Antibody recognition of a DUF951 protein

The target is a DUF951 domain-containing protein from Chloroflexota. Its site combines strands bearing arginine, histidine and hydrophobic side chains with neighboring cysteine-containing loops.

Target sequence: MTQLDIQVDDVVHLRKQHPCGGWQWRVFRIGADIGIVCLTCHRRLMLPRHKFRKAIKTIEHRRSAQPENGDSLLLSESSTSGNP

Starting antibody Fv: VH: QVQLVESGGGVVRPGRSLRLSCAASGFTFSESVMNWVRQAPGKGLEWVARINAYGSKAYYRDSVKGRFTISRDDSKNTLYLQMNSLRTEDTAVYYCARKALSYIPGLGIVSIMDVWGLGTTVTVSS VL: DIVMTQSPLSLSVTPGEPASISCRSSQSLLQDGVGDDLDWYLQKPGHSPQLLIYLSSNRFSGVPDRFSGSGSGTEYTLKISRVEAEDVGVYYCMQDLDDPYTFGQGTKLEIK

Folding the sequences together gives this model.
Amino acid sequence: MTQLDIQVDDVVHLRKQHPCGGWQWRVFRIGADIGIVCLTCHRRLMLPRHKFRKAIKTIEHRRSAQPENGDSLLLSESSTSGNP
Amino acid sequence: QVQLVESGGGVVRPGRSLRLSCAASGFTFSESVMNWVRQAPGKGLEWVARINAYGSKAYYRDSVKGRFTISRDDSKNTLYLQMNSLRTEDTAVYYCARKALSYIPGLGIVSIMDVWGLGTTVTVSS
Amino acid sequence: DIVMTQSPLSLSVTPGEPASISCRSSQSLLQDGVGDDLDWYLQKPGHSPQLLIYLSSNRFSGVPDRFSGSGSGTEYTLKISRVEAEDVGVYYCMQDLDDPYTFGQGTKLEIK
């Protein structure tokens, strides 16, 4: 049984270094595929669950689990173009 | 408030050097991918270089490789562009622009080039 | 390098009429499941560029809803449903799929 225990905003360390020099990715979407964004170069990827599961070395779960408010939890929203 | 302010432009002869600076404030500078984009008088936008978050790697357009060096000092919230062996075709307004992670309801986390400085003018003429 | 080609390069529009600007890329900008790495910028006279649309069709915050983006793969369109005087400037598409990032040539929008 290979159950994937992951939440949006989790930070994952992958087994293979990204060509940009980064190792850490943040989960931005969980569905049929897993969406991750590189915290170093900001590249977004969608991976099938089985490939994602094989790629993970470690998972750092987010500090607070609040699915109903997860859209603002760990990243500051951009305010540079007049966004609150 | 988020702000980028460029400086260091000027008028120089071909073959000389200039160092541009971009002072950042109001955001976590180290987490942003930083860019230089230039615009020659009466012309369109041309990407010059970028440096990844935390300074891990830099990338350049071919015409400036070996002459320009992008760097960052995250402790001073400052981006730099060292421009050596300047040519007349390097004449432009140089903008710094941040590419930052932003949470967008419904989309998740995206990286967007959302903040640009006002630019600093470099003129290379004999 | 991915070449970005805009058309038209110049557009003169009566206020209140629609405008449409095309952008074609020399390679697909679509990443399966992620979206299209195509952004649109406006540079108003005397100003630095400002972001309008990201990932081909998403309006940046504060951008009026008369602006819309569409397209996928190699062909993209920016539409303004009713042009206003404040929309004057040069519009650029940009790809950030691969290095170097590249812009289209720009489309100058003027009021007739």
């Amino acid at each position: 049984m290979t159950q994937l225990d992951i939440q949006v905003d989790d930070v994952v360390h992958l087994r293979k270094q990204h060509p940009c020099g980064g190792w850490q990715w943040r989960v931005f979407r969980i569905g049929a595929d897993i969406g991750i964004v590189c915290l170093t170069c900001h590249r977004r990827l969608m991976l099938p669950r089985h490939k994602f599961r094989k790629a993970i070395k470690t998972i750092e779960h987010r500090r607070s689990a609040q699915p109903e408010n997860g859209d603002s939890l760990l990243l500051s929203e951009s305010s540079t173009s007049g966004n609150p | 408030q988020v702000q980028l302010v460029e400086s260091g432009g000027g008028v120089v002869r071909p073959g000389r050097s200039l160092r541009l600076s971009c002072a950042a404030s109001g955001f976590t500078f180290s987490e942003s991918v930083m860019n230089w984009v230039r615009q020659a008088p009466g012309k369109g936008l041309e990407w010059v270089a970028r440096i990844n978050a935390y300074g891990s790697k830099a990338y350049y357009r071919d015409s400036v490789k070996g002459r320009f060096t992008i760097s960052r000092d995250d402790s001073k919230n400052t981006l730099y562009l060292q421009m050596n062996s300047l040519r007349t075709e390097d004449t432009a307004v140089y903008y710094c622009a941040r590419k930052a992670l932003s949470y967008i309801p419904g989309l998740g986390i995206v990286s967007i080039m959302d903040v640009w400085g006002l630019g600093t003018t470099v003129t290379v003429s004999s | 390098d991915i070449v970005m080609t805009q058309s038209p390069l110049s557009l003169s529009v009566t206020p209140g009429e629609p405008a449409s600007i095309s952008c074609r890329s020399s390679q697909s900008l679509l990443q399966d499941g992620v979206g299209d790495d195509l952004d649109w910028y406006l540079q108003k006279p005397g100003h630095s560029p400002q972001l309008l649309i990201y990932l081909s069709s998403n309006r940046f915050s504060g951008v009026p809803d008369r602006f819309s983006g569409s397209g996928s793969g190699t062909e993209y369109t920016l539409k303004i449903s009713r042009v206003e005087a404040e929309d004057v400037g040069v519009y650029y598409c940009m790809q950030d799929l691969d290095d170097p990032y590249t812009f289209g040539q720009g489309t100058k929008l003027e009021i007739k």

HC and LC denote the antibody's heavy and light chains, each numbered sequentially. The site centers on target residues T40 to M46, with P19, C20, R26, F28, R29 and V37 around them. All structures and binding effects described here are computed, and none has been tested by experiment. Each step mutates the running best, initially the starting design.

Step 1. HC L101Y puts a tyrosine in CDR-H3, replacing a leucine that rests against target H42. The mutation is likely a large setback for predicted binding. The variant cannot be placed reliably on the target, so its contacts are unknown. One inference is that the rigid ring fits poorly where leucine meets the histidine.

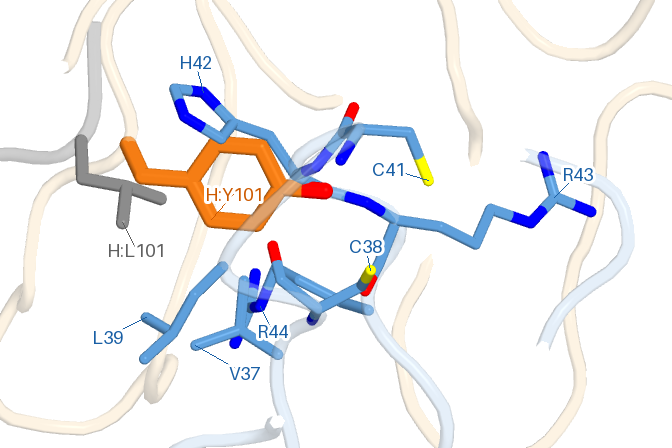
HC L101Y overlaid on the earlier pose near target V37, H42 and R43, with the old side chain gray, the new one orange and target residues blue. The close-ups each come from a single predicted structure, whose polar contacts are dashed; the discussion ignores those that don't recur across predictions.

Step 2. LC Q31D replaces a CDR-L1 glutamine that hydrogen-bonds to target R43. The predicted call is sharply reduced binding, and no dependable arrangement of the complex emerges. Although aspartate complements arginine in charge, it is shorter than glutamine and may fail to reach it, while adding charge to an already acidic loop.

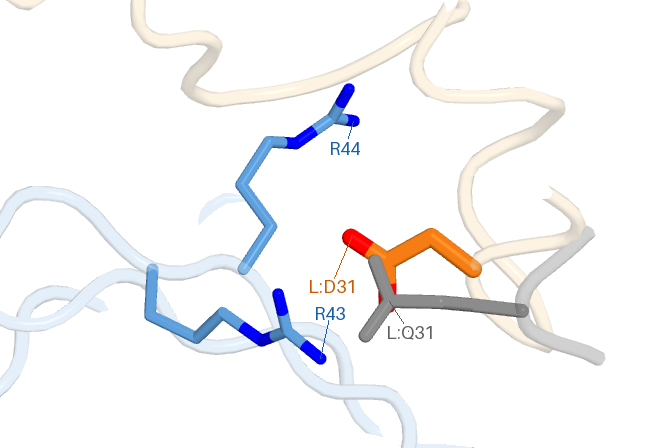
LC Q31D overlaid on the earlier pose, beside target R43 and R44.

Step 3. HC A53K and HC S56Y alter CDR-H2 together. The alanine lies against target T40, sharing a backbone-to-backbone hydrogen bond with it, and the serine bonds to the backbone of target C20. Under this pair, the interface is expected to become much weaker. Its geometry is uncertain. Larger side chains may prevent the loops from approaching closely, but neither mutation can be singled out.

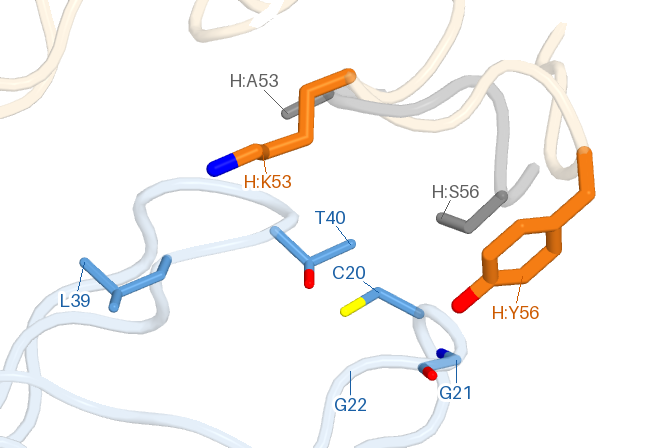
HC A53K and HC S56Y overlaid on the earlier pose, near target C20, L39 and T40.

Step 4. HC L101K exchanges the leucine against target H42 for lysine. Predicted affinity shows a steep decline from the running best, and the model offers no trustworthy contacts. Since a flexible, charged chain fails as tyrosine does, the position plausibly depends on leucine's combination of modest size and nonpolar surface.

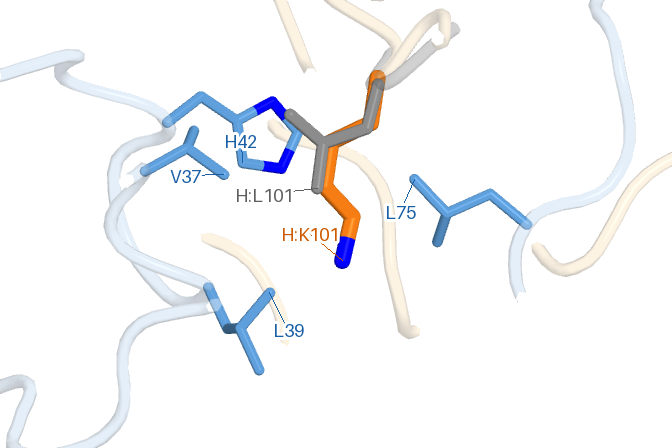
HC L101K overlaid on the earlier pose, near target V37, L39 and H42.

Step 5. HC S32L enlarges a CDR-H1 serine that only grazes target H42, while HC N52S shortens a CDR-H2 asparagine lying against target T40 and C41. The computed reading is probably a large loss in affinity. No binding mode is well defined. Crowding in one loop or lost contact in the other could be responsible.

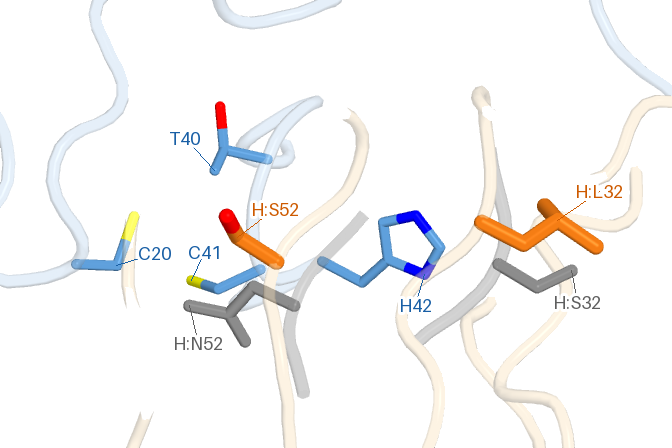
HC S32L and HC N52S with target C20, T40, C41 and H42.

Step 6. HC L101W places the largest aromatic side chain where leucine meets target H42. Against the running best, this variant loses heavily on predicted affinity, and its placement is unresolved. Tyrosine, lysine and tryptophan all extend farther than leucine, so limited room is a reasonable common explanation.

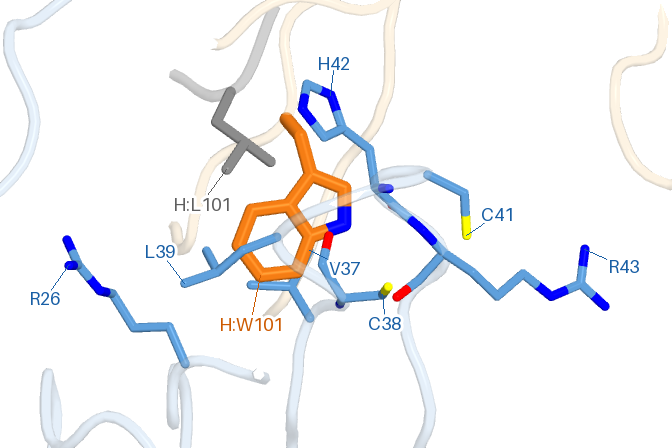
HC L101W overlaid on the earlier pose, near target R26, V37 and H42.

Step 7. LC D98Q neutralizes a CDR-L3 aspartate that has no persistent contact with the target. The mutation is likely an improvement in modeled binding, and it is carried forward in the running best. Glutamine makes no lasting contact either, so the contacts do not explain the gain. An indirect effect on loop shape or charge is possible.

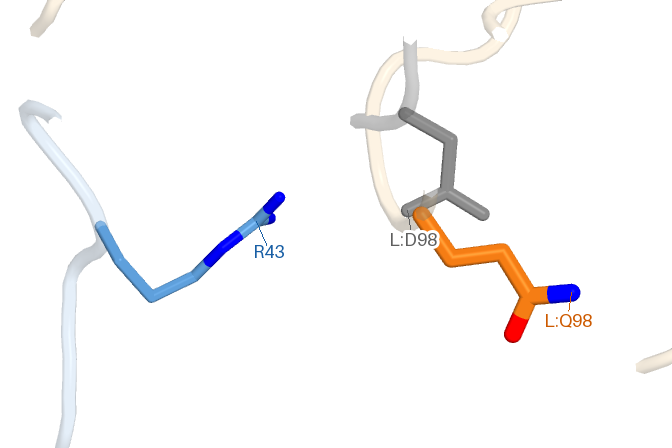
LC D98Q shown with target R43.

Step 8. HC S111Y replaces a CDR-H3 serine that both touches and hydrogen-bonds to target H42. The prediction is greatly reduced binding, with no reliable structure for the complex. Tyrosine retains a hydroxyl but holds it much farther from the backbone, which probably sacrifices the bond and crowds the histidine.

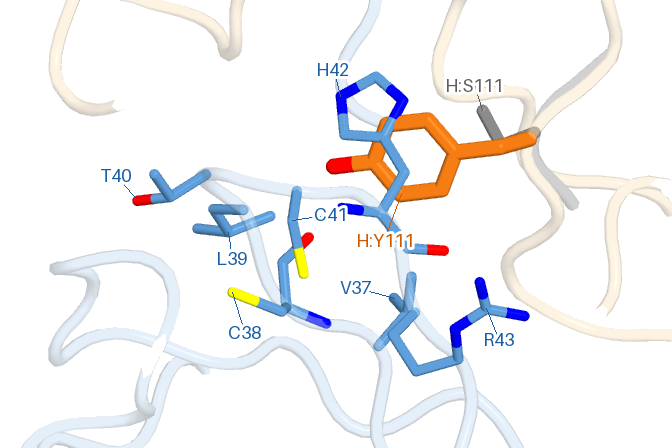
HC S111Y overlaid on the earlier pose, near target C41, H42 and R43.

Step 9. HC S32L, now alone, replaces the serine at the fringe of target H42. Under this mutation, the modeled interface becomes far weaker, and the leucine's contacts cannot be assigned. A residue with little direct contact may still need to be small for its loop to sit properly. This mutation could account for step 5, leaving the effect of HC N52S unknown.

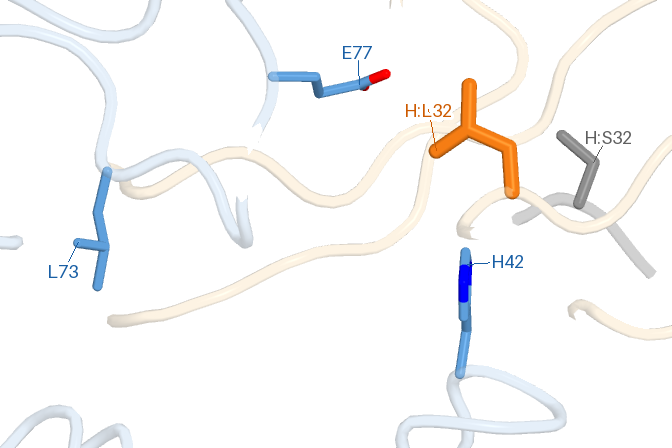
HC S32L with target H42, L73 and E77.

Step 10. HC E31S is paired with LC L97E. In the running best, the CDR-H1 glutamate touches target L74 and bonds through its backbone to target H42, while the CDR-L3 leucine's backbone bonds to target R43. Computed affinity declines severely, and the partners take up no dependable orientation. Backbone bonds can in principle survive substitution, so either side chain may matter for holding its loop in shape.

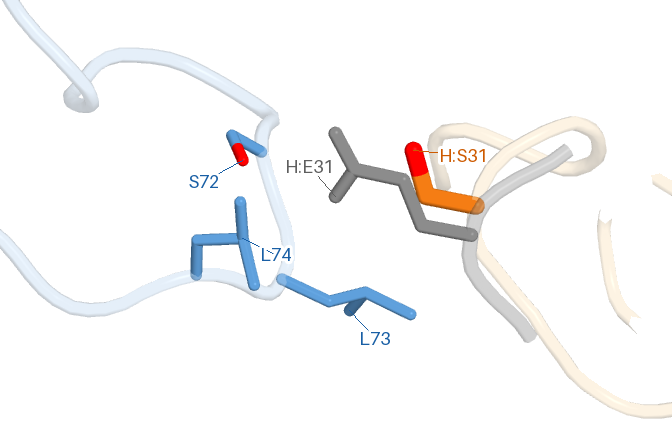
HC E31S overlaid on the earlier pose, near target S72, L73 and L74.

Step 11. HC V33T and HC V110Y replace two valines, the first in CDR-H1 against target C41 and H42, the second in CDR-H3 against target R44. The model points to a probable large loss in affinity and leaves the new contacts undetermined. Threonine adds polarity at nearly constant size, whereas tyrosine adds bulk. Either could disturb a close nonpolar fit.

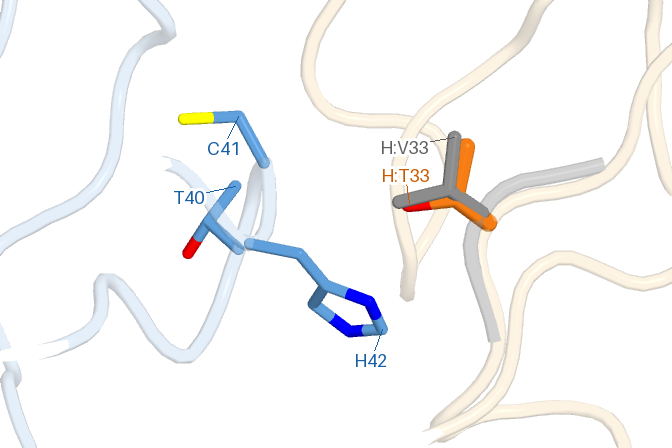
HC V33T overlaid on the earlier pose, near target T40, C41 and H42.

Step 12. LC G33N adds a side chain to a CDR-L1 glycine whose backbone hydrogen-bonds to target R29. Against the running best, the variant roughly ties on predicted affinity and is not retained. The antibody shifts, and the asparagine lies against target M46 without the bond to R29. The new contact may simply offset the lost one.

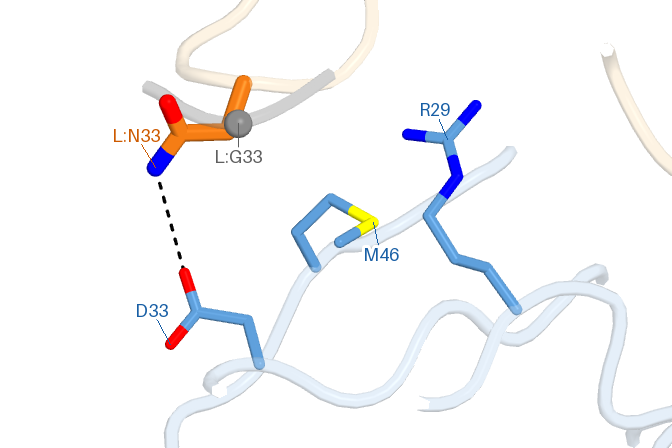
LC G33N with target R29, D33 and M46.

Step 13. HC A53Y enlarges the alanine that touches target T40 and pairs with its backbone. This is likely a major setback for computed binding. No credible docking geometry results. The outcome, consistent with the lysine in step 3, suggests that the backbones can meet only when this side chain is small.

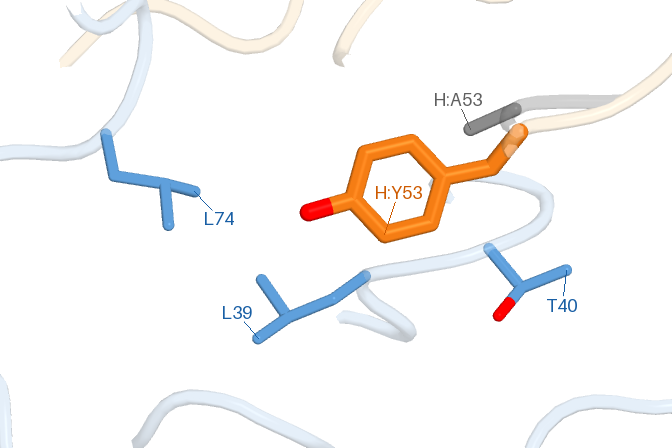
HC A53Y overlaid on the earlier pose, near target L39, T40 and L74.

Step 14. HC R98P replaces an arginine at the base of CDR-H3 with no consistent target contact, and HC V110A trims the valine against target R44. The predicted call is much poorer binding, with the interface left undefined. Proline may distort the loop, and alanine may offer too little surface. As in step 11, the role of HC V110 is not isolated.

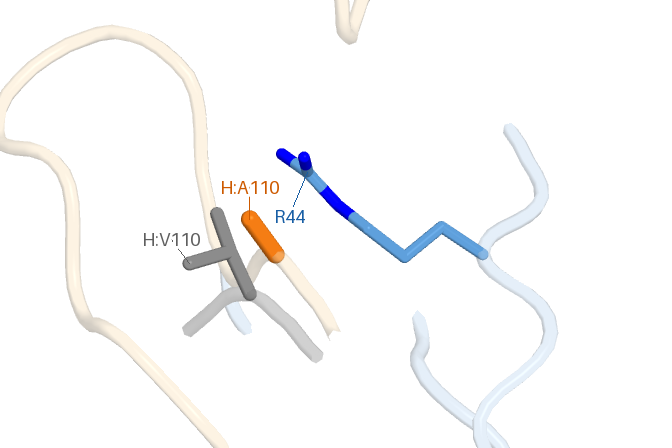
HC V110A overlaid on the earlier pose, beside target R44.

Step 15. HC G55S changes a CDR-H2 glycine with no stable target contact, and LC V34L lengthens a CDR-L1 valine that, in the running best, rests against target R44. Under this pair, the interface is predicted to become stronger, and both mutations are carried forward. The serine still has no regular partner. The leucine reaches target F28, R44, L45 and M46, and its backbone hydrogen-bonds to R44. Better coverage of this largely nonpolar patch is the plausible cause, although a contribution from the serine cannot be excluded.

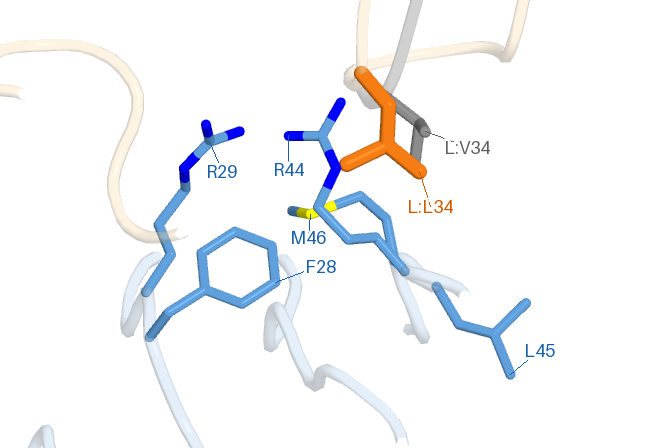
LC V34L with target F28, R29, R44, L45 and M46.

Step 16. HC L107E introduces an acid into CDR-H3, at a leucine whose backbone hydrogen-bonds to target R29 in the running best. Predicted affinity improves, and the mutation is kept. The antibody shifts while preserving that backbone bond. No salt bridge appears for the glutamate, so its direct contacts do not explain the result. A negative charge may suit the arginine-rich surroundings better than leucine does.

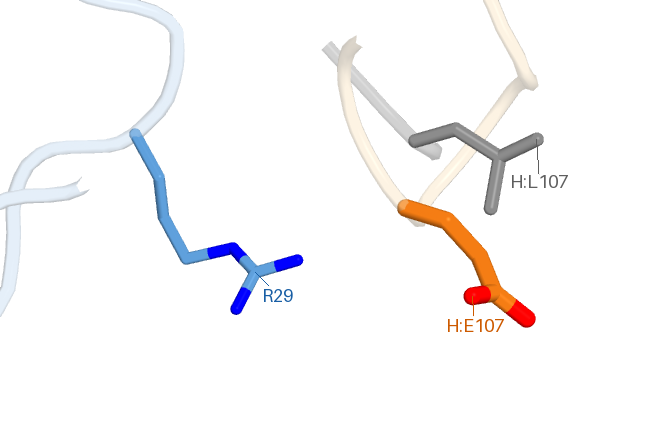
HC L107E beside target R29.

Step 17. LC G33D replaces the glycine bonded to target R29, and LC L34V shortens the leucine spanning target F28, R44, L45 and M46. The computed reading is probably a loss in affinity. In a shifted complex, the new aspartate sits near the like-charged target D33, and the valine touches only target R44 and L45. The salt bridge from LC D37 to target R44 disappears, although HC E107 and LC Q31 gain hydrogen bonds with that arginine. Repulsion and reduced packing may both contribute.

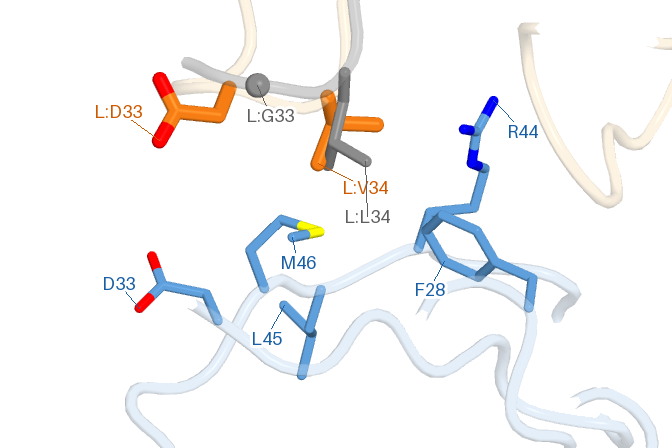
LC G33D and LC L34V with target F28, D33, R44, L45 and M46.

Step 18. LC L34Y puts an aromatic ring in place of the same leucine, which covers the patch around target F28 and bonds through its backbone to target R44. Against the running best, the variant loses on predicted affinity. The antibody moves, and tyrosine keeps contact with target R44 and M46 but gives up F28, L45 and the backbone bond. The LC D37 salt bridge is again lost. Leucine appears to match this surface better than either a shorter branch or a larger, flat ring.

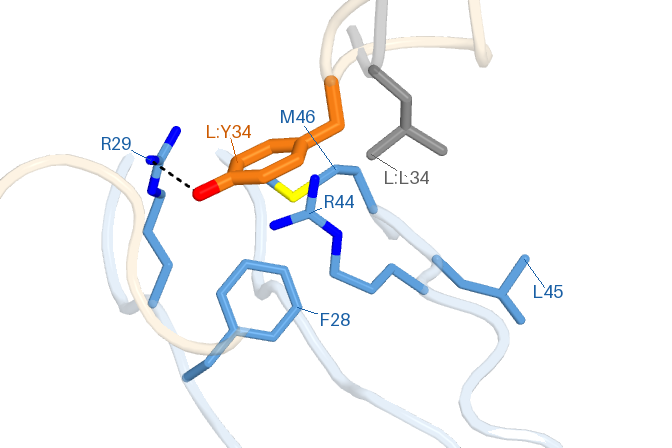
LC L34Y with target F28, R29, R44, L45 and M46.

The best design overall is that of step 16, carrying HC G55S, HC L107E, LC V34L and LC D98Q. It is predicted to bind far better than the starting design, and its interface is modeled with confidence.

Final sequence: VH: QVQLVESGGGVVRPGRSLRLSCAASGFTFSESVMNWVRQAPGKGLEWVARINAYSSKAYYRDSVKGRFTISRDDSKNTLYLQMNSLRTEDTAVYYCARKALSYIPGEGIVSIMDVWGLGTTVTVSS VL: DIVMTQSPLSLSVTPGEPASISCRSSQSLLQDGLGDDLDWYLQKPGHSPQLLIYLSSNRFSGVPDRFSGSGSGTEYTLKISRVEAEDVGVYYCMQDLQDPYTFGQGTKLEIK

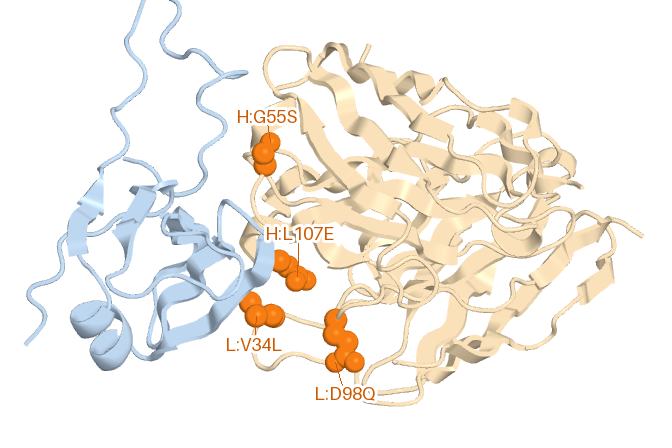
The final complex, with the target pale blue, the antibody pale orange and side chains that differ from the start as orange spheres.

The predictions favor a binder that fits closely around target T40, C41 and H42 with compact side chains. HC V33, N52, A53, L101 and S111 carry this part of the interface. The clearest preferences are for leucine at HC 101, a small hydrogen-bonding serine at HC 111, and small residues at HC 32 and 53. Every enlargement tried at these four positions brings a large predicted loss.

Along the target's strands, the models favor aliphatic contact: HC I109 against target R26, F28 and V37, HC V110 against target R44, and leucine at LC 34 across target F28, R44, L45 and M46. The target's arginines are met by a salt bridge from LC D37 and by backbone hydrogen bonds from HC 107, HC 109, LC 33 and LC 97.

Charge is favored only in particular places. Glutamate is preferred to leucine at HC 107, yet neutral glutamine is preferred to aspartate at LC 31 and LC 98, and an acid at LC 33 risks repelling target D33. The predictions therefore argue against adding acids indiscriminately to this basic site, and against aromatic bulk where a smaller residue already fits.